Mutating a nanobody against human EPS8L2

The target was human epidermal growth factor receptor kinase substrate 8-like protein 2 (EPS8L2).

Target sequence: MHETSQYHVQHLATFIMDKSEAITSVDDAIRKLVQLSSKEKIWTQEMLLQVNDQSLRLLDIESQEELEDFPLPTVQRSQTVLNQLRYPSVLLLVCQDSEQSKPDVHFFHCDEVEAELVHEDIESALADCRLGKKMRPQTLKGHQEKIRQRQSILPPP

Starting nanobody, numbered sequentially rather than by an antibody scheme: EVQLVESGGGLVQPGGSLRLSCAASGFYFKQYSMSWVRQAPGKGLEWVATIGGSGGSTDYVDSVQGRFTISRDNAKKSLYLQMNSLRAEDTAVYYCAREKFQYLGDYLYFDKRGQGTLVTVSS

A model of the two together, with the target as the first chain:
């Protein structure tokens, strides 16, 4: 049984893992993040990351609005990225749900609890999930579509 | 509750100017990248401009570069779009949109928007 844990993190960036973006591996995404960080093209966003037995959740730090919910089966990879330039303790997550044709790579700076500890907690939850524990269906989030050339789909108001 | 309310649209002649405003409430405005997107009659959505949370990083679609200026006032929780040298092809409903978190590359993902404000550029 996995208890709910909650961590303060800073979101750094999310990339689509897509050949057209020259991002076909996590190493590609890490290199891109380092490049953008050296050009001061990253702005951080404080969030709460919750780890429970069904999902990883991202919450707005002020309002606690759920920004994202990653059911554990959609989490393909959790990995630490340590001792990069400005961000000594970084966690990355690769997530893809059934409606996505390409996975996303999400990067978080773990400024209060080291990324290794957060990663270990996530791996524990993933291991429990892989042992066949039932997971309640998640309610579908608002419909989203990713658009090349900075075109977009808006949710209804 | 998250709310985004656009204003400032109207009828203007080609070559004219308008300033759009967006009032935000219900969230920590300064942490989010904000964008303007537009929808011309009978057409799909088109991204126009984005501004980072601190206001120091801006980006524009090529067709408006040099004519439009995106800005924000974090103390007033407001987003702006100054539109100069307007053309008939700028006619659209303009939406203020919140980016849930920063996607980098050619993709944008918005989780909140307002009802829009209509800009008509016509002789």
């Amino acid at each position: 049984m996995h208890e709910t844990s909650q961590y303060h993190v800073q979101h750094l960036a999310t990339f689509i893992m897509d050949k057209s973006e020259a991002i076909t591996s996590v190493d590609d995404a890490i290199r891109k993040l380092v490049q953008l960080s050296s050009k001061e093209k990253i702005w951080t966003q404080e969030m709460l990351l919750q780890v429970n037995d069904q999902s990883l959740r991202l919450l707005d730090i002020e309002s606690q609005e759920e920004l994202e919910d990653f059911p554990l089966p959609t989490v393909q990879r959790s990995q630490t990225v340590l001792n990069q330039l400005r961000y000594p303790s970084v966690l990355l997550l690769v997530c893809q749900d059934s409606e996505q044709s390409k996975p996303d790579v999400h990067f978080f700076h773990c400024d209060e609890v080291e990324a290794e500890l957060v990663h270990e907690d996530i791996e524990s939850a993933l291991a429990d999930c892989r042992l066949g524990k039932k997971m309640r269906p998640q309610t579908l989030k608002g419909h989203q579509e990713k658009i090349r050339q900075r075109q977009s789909i808006l949710p209804p108001p | 509750e998250v709310q985004l309310v656009e204003s400032g649209g109207g009828l203007v002649q080609p070559g004219g100017s308008l300033r759009l405003s967006c009032a935000a409430s219900g969230f920590y405005f300064k942490q989010y990248s904000m964008s303007w997107v537009r929808q011309a009659p009978g057409k799909g959505l088109e991204w126009v401009a984005t501004i980072g949370g601190s206001g120091g990083s801006t980006d524009y679609v090529d067709s408006v570069q040099g004519r439009f200026t995106i800005s924000r006032d974090n103390a007033k929780k407001s987003l702006y779009l100054q539109m100069n040298s307007l053309r008939a092809e700028d006619t659209a409903v303009y939406y203020c949109a919140r980016e849930k978190f920063q996607y980098l590359g050619d993709y944008l993902y918005f989780d909140k928007r307002g009802q829009g404000t209509l800009v008509t550029v016509s002789s």

All structures and outcomes here were predicted by a model, and none was measured in an experiment.

1. Q102M+D106L ranked far worse than the starting design, which remained the parent sequence. In the binder's CDR3, Q102 had rested against target W43 and hydrogen-bonded to the backbone of target K41 and W43, bonds that methionine cannot replace. Binder D106 had sat near target E21, so leucine removed a likely repulsion. The model could not place this candidate reliably, and neither mutation could be blamed alone.

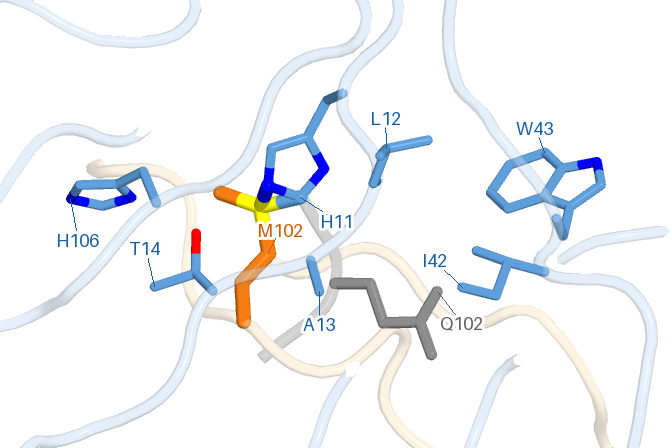
Q102M with target residues including H11, T14 and W43, with the old side chain in gray, the new one in orange and the target in blue. In every panel, a dashed line is a polar contact in that particular model; the text goes by what most predictions agree on, which may be fewer bonds.

2. S57F+Y107F ranked about level with the parent sequence and was not kept. Position 57 in CDR2 touched target W43 as either residue. In CDR3, losing the hydroxyl of Y107 removed a hydrogen bond to target D18, and the ring stayed on target I16 while exchanging its other neighbors for S152. The pose shifted and framework K77 gained a salt bridge to target E62, so gains may have offset losses.

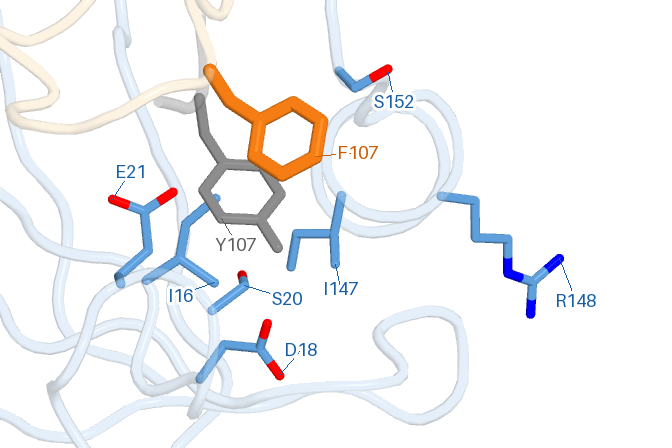
Y107F with target residues including I16, D18, E21 and S152.

3. K100Q+D106M was much less likely to bind, by the model, and was dropped. K100 in CDR3 had formed a salt bridge with target E68 and lain against target L67. Neutral glutamine cannot keep that charge pairing, a plausible cost. However, methionine also replaced the aspartate near target E21, and there was no dependable structure to show what either new side chain did.

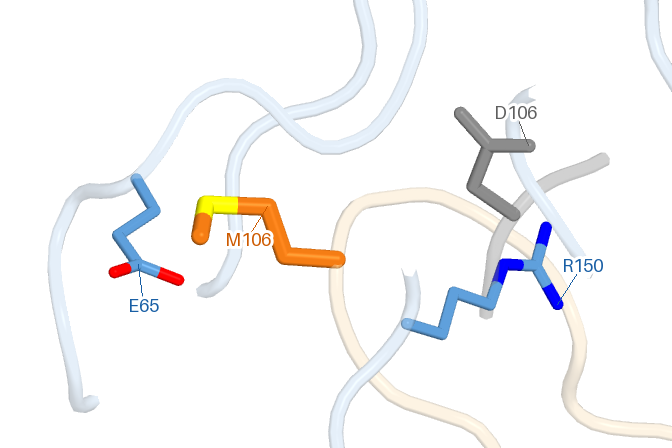
D106M with target E65 and R150, with the old binder laid onto the new pose.

4. S33F+Q102R+D106S ranked better and became the parent sequence. In CDR1, F33 traded serine's hydrogen bond to target W43 for packing against W43 and Q45. Binder R102 kept the backbone pairing with target T14 and the contact with W43, though not glutamine's other hydrogen bonds. Binder S106 hydrogen-bonded to target E21, where aspartate had faced a like charge. Both the aromatic packing and the relief of repulsion could have helped, but their shares were not separated.

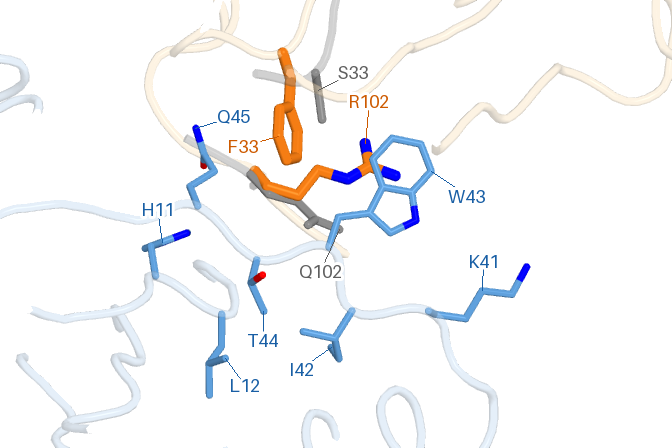
Q102R and S33F with target residues including K41, W43 and Q45.

5. K30N+F33S+R102Q was expected to be a much weaker binder, so the parent sequence stayed. K30 in CDR1 had made no steady target contact, whereas binder F33 and R102 had both leaned on target W43. No trustworthy pose emerged. Lost packing on the tryptophan was at most a partial explanation, since the starting design had docked with S33 and Q102. Their effect may have depended on binder positions 30 and 106.

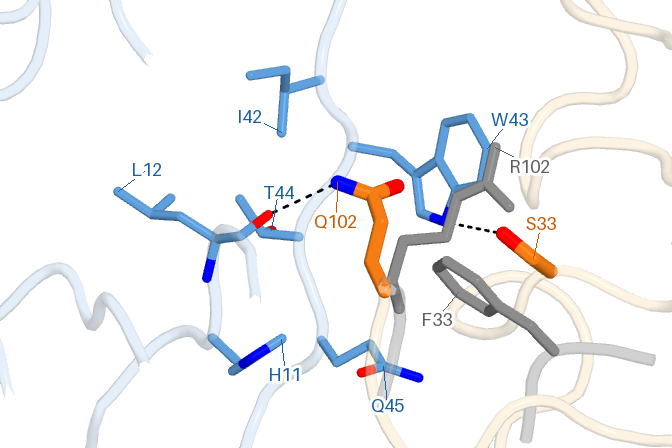
R102Q and F33S with target residues including H11, W43 and Q45.

6. R102T alone ranked far worse and was rejected. Arginine had paired its backbone with target T14 and lain against target W43, and with threonine the model found no convincing placement. A short, beta-branched residue may have failed to reach the tryptophan or disturbed the loop. Length was probably not the only requirement, because candidates with methionine or glutamine here had also fared badly alongside other mutations.

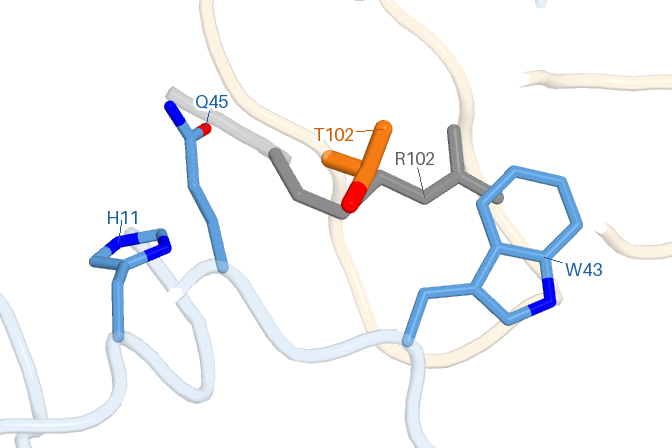
R102T with target H11, W43 and Q45.

7. L104S left the ranking essentially unchanged and was not carried forward. Leucine at this CDR3 position had touched target A13, F15 and L36. Serine retained only the F15 contact and the backbone pairing with target T14. The pose shifted, bringing binder V2 against target E65 and the backbone of binder G26 into a hydrogen bond with target S63. Either leucine's hydrophobic bulk mattered little or the new contacts compensated.

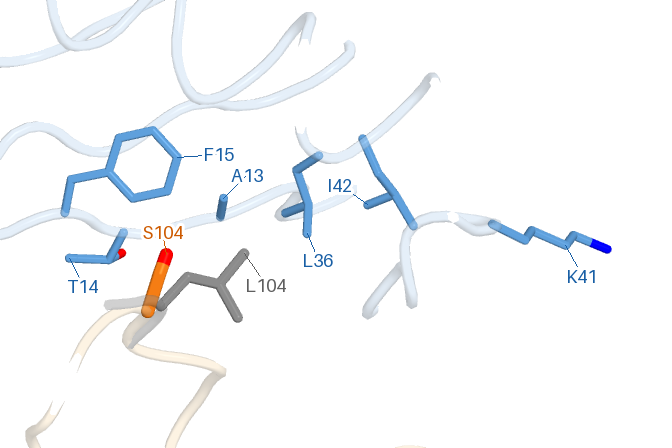
L104S with target residues including A13, T14, F15 and L36.

8. With F33S+K100M+R102Q, the model judged binding far less likely, and the parent sequence was retained. The mutations replaced F33 and R102, which had packed against target W43, and removed the charge that had paired with target E68. Methionine resembles lysine's hydrocarbon stem but cannot form its salt bridge. The pose was too uncertain to interpret, and since F33S+R102Q had also appeared in candidate 5, the cost of K100M remained unknown.

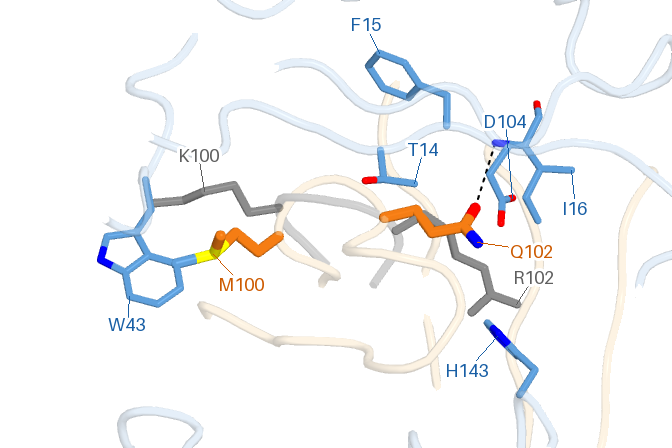
R102Q and K100M with target residues including T14, I16 and W43, with the old binder laid onto the new pose.

9. L104H was expected to be a much stronger binder and became the parent sequence. Histidine touched target A13, F15 and L36, just as leucine had, and kept the backbone pairing with target T14. Its flat, partly polar ring may have suited the surface around F15 better than either leucine or serine. The pose shifted, with binder Y28 gaining target I61, but much of the rearrangement had also occurred with L104S. The contacts therefore did not explain the size of the gain.

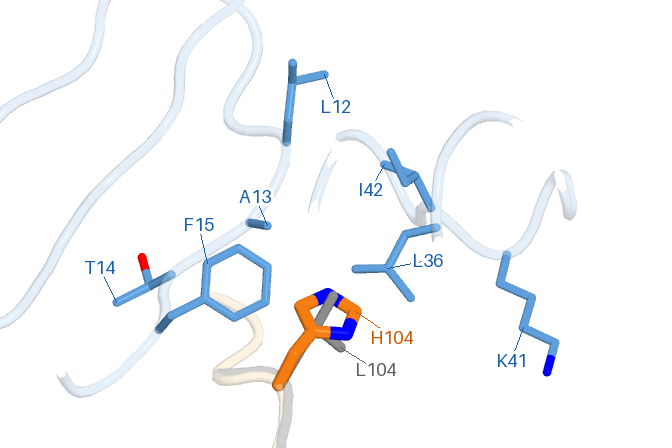
L104H with target residues including A13, T14, F15 and L36.

10. Q31D ranked far worse and was discarded. Q31 in CDR1 had rested on target Q45 and hydrogen-bonded to the backbone of target E46, while its own backbone bonded to target W43. The mutant could not be positioned with confidence. Aspartate lacks the amide's hydrogen-bond donor and would bring negative charge near target E46 and D60, either of which could have caused the drop.

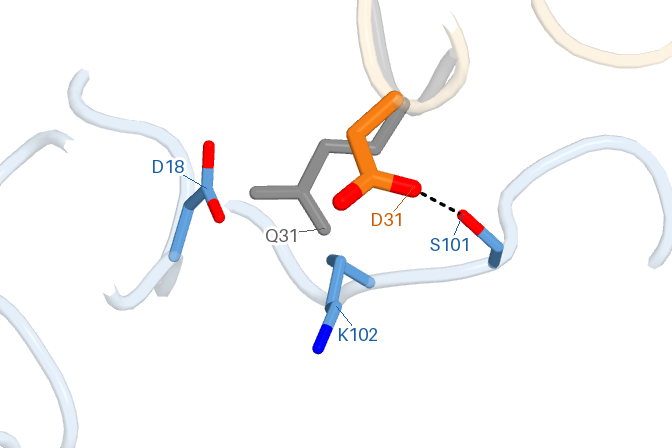
Q31D with target D18, S101 and K102, with the old binder laid onto the new pose.

11. Q31N was more likely to bind, by the model, and was adopted into the parent sequence. Asparagine preserved glutamine's contacts with target W43, Q45 and E46. Since it is nearly the same size as aspartate, the contrast with Q31D pointed to charge or hydrogen bonding rather than length. The contacts did not reveal why it beat glutamine, although a shorter amide has less flexibility to lose on binding.

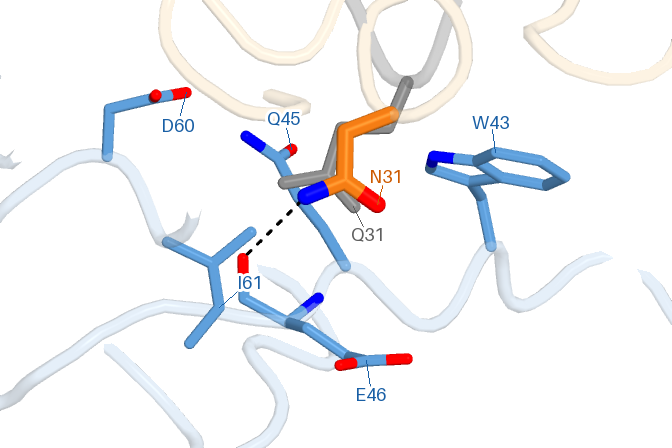
Q31N with target residues including W43, Q45, E46 and D60.

12. G26H ranked worse, leaving the parent sequence in place. This CDR1 glycine had made a backbone hydrogen bond to target S63, which histidine only grazed. Other contacts appeared, but binder V2 lost target E65, binder Y28 lost its backbone bond to target D60, and binder S54 left target W43. Glycine may have allowed a loop shape that a larger residue could not easily adopt.

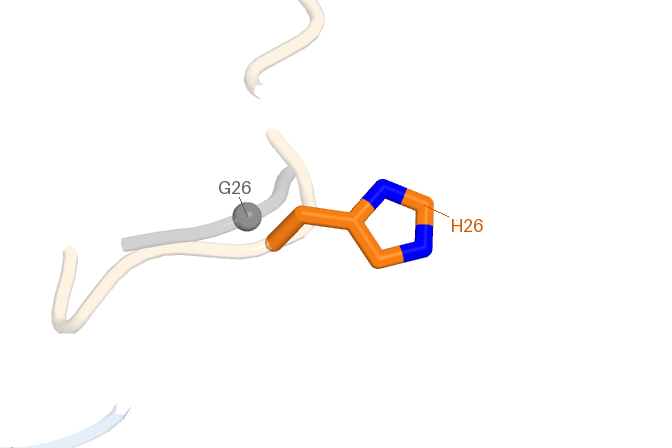
G26H, with no target residue close enough to be drawn.

13. Y28F+F110K was expected to be a far weaker binder and was not kept. Y28 in CDR1 had lain against target I61 and E62, whereas F28 merely brushed target E65. In CDR3, F110 had made a hydrophobic contact with target I153, while K110 met target Q100 and formed a salt bridge with target D104 in a different pose. That bridge apparently did not make up for the lost arrangement, though neither mutation was tested alone.

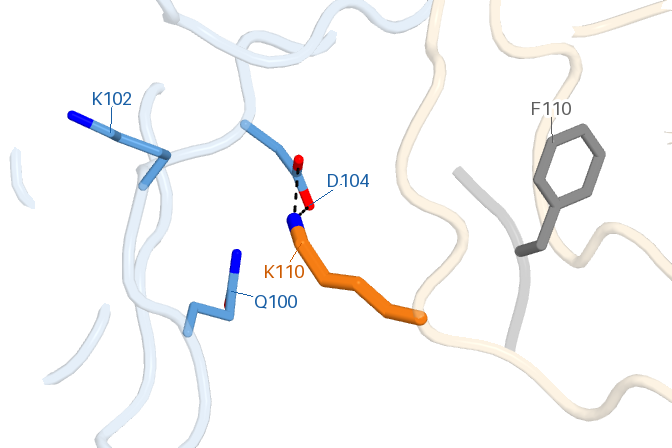
F110K with target Q100, K102 and D104, with the old binder laid onto the new pose.

14. S106L ranked worse than the parent sequence and was set aside. Leucine kept the backbone hydrogen bond to target E21 but replaced serine's side-chain bond with simple packing. It gained a backbone pairing with target Q149, while binder G26, N31 and Y32 lost contacts with target S63, W43 and Q45, respectively. A small hydroxyl probably suited the glutamate better than a bulky hydrocarbon did.

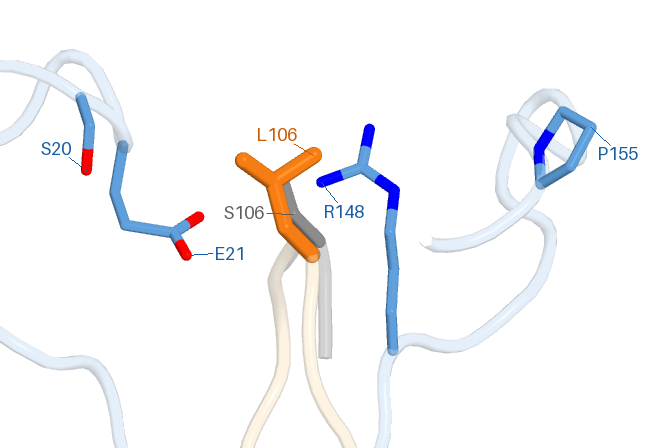
S106L with target S20, E21, R148 and P155.

The best design overall was candidate 11, which carried Q31N+S33F+Q102R+L104H+D106S and ranked far better than the start, with a confidently predicted interface.

Final sequence: EVQLVESGGGLVQPGGSLRLSCAASGFYFKNYFMSWVRQAPGKGLEWVATIGGSGGSTDYVDSVQGRFTISRDNAKKSLYLQMNSLRAEDTAVYYCAREKFRYHGSYLYFDKRGQGTLVTVSS

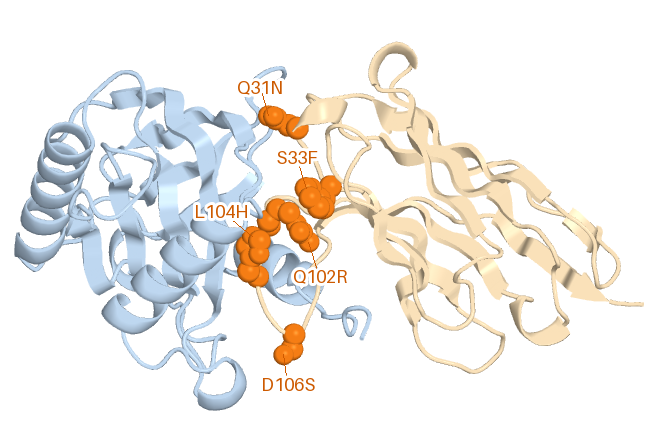
The whole final complex, with the target in pale blue, the binder in pale orange and the side chains that differ from the start as orange spheres.

For this target, the predictions favored a CDR3 whose backbone paired with target T14 at binder positions 102 and 104. Histidine did best at 104, against target A13, F15 and L36. Arginine at 102 and phenylalanine at 33 were favored together around target W43, as was a small hydrogen-bonding serine at 106 beside target E21. In CDR1, the preferences were a short neutral amide at 31 and glycine at 26.

Binder F101 and Y103 supplied aromatic packing around target T14, and binder K77, R98 and K100 paired with target E62, E65 and E68, although none of these was mutated in isolation. The predictions disfavored aspartate at binder position 31, threonine at 102, histidine at 26 and leucine at 106. With less certainty, because the mutations came in combinations, they also argued against neutralizing binder K100 or replacing binder Y28 and F110.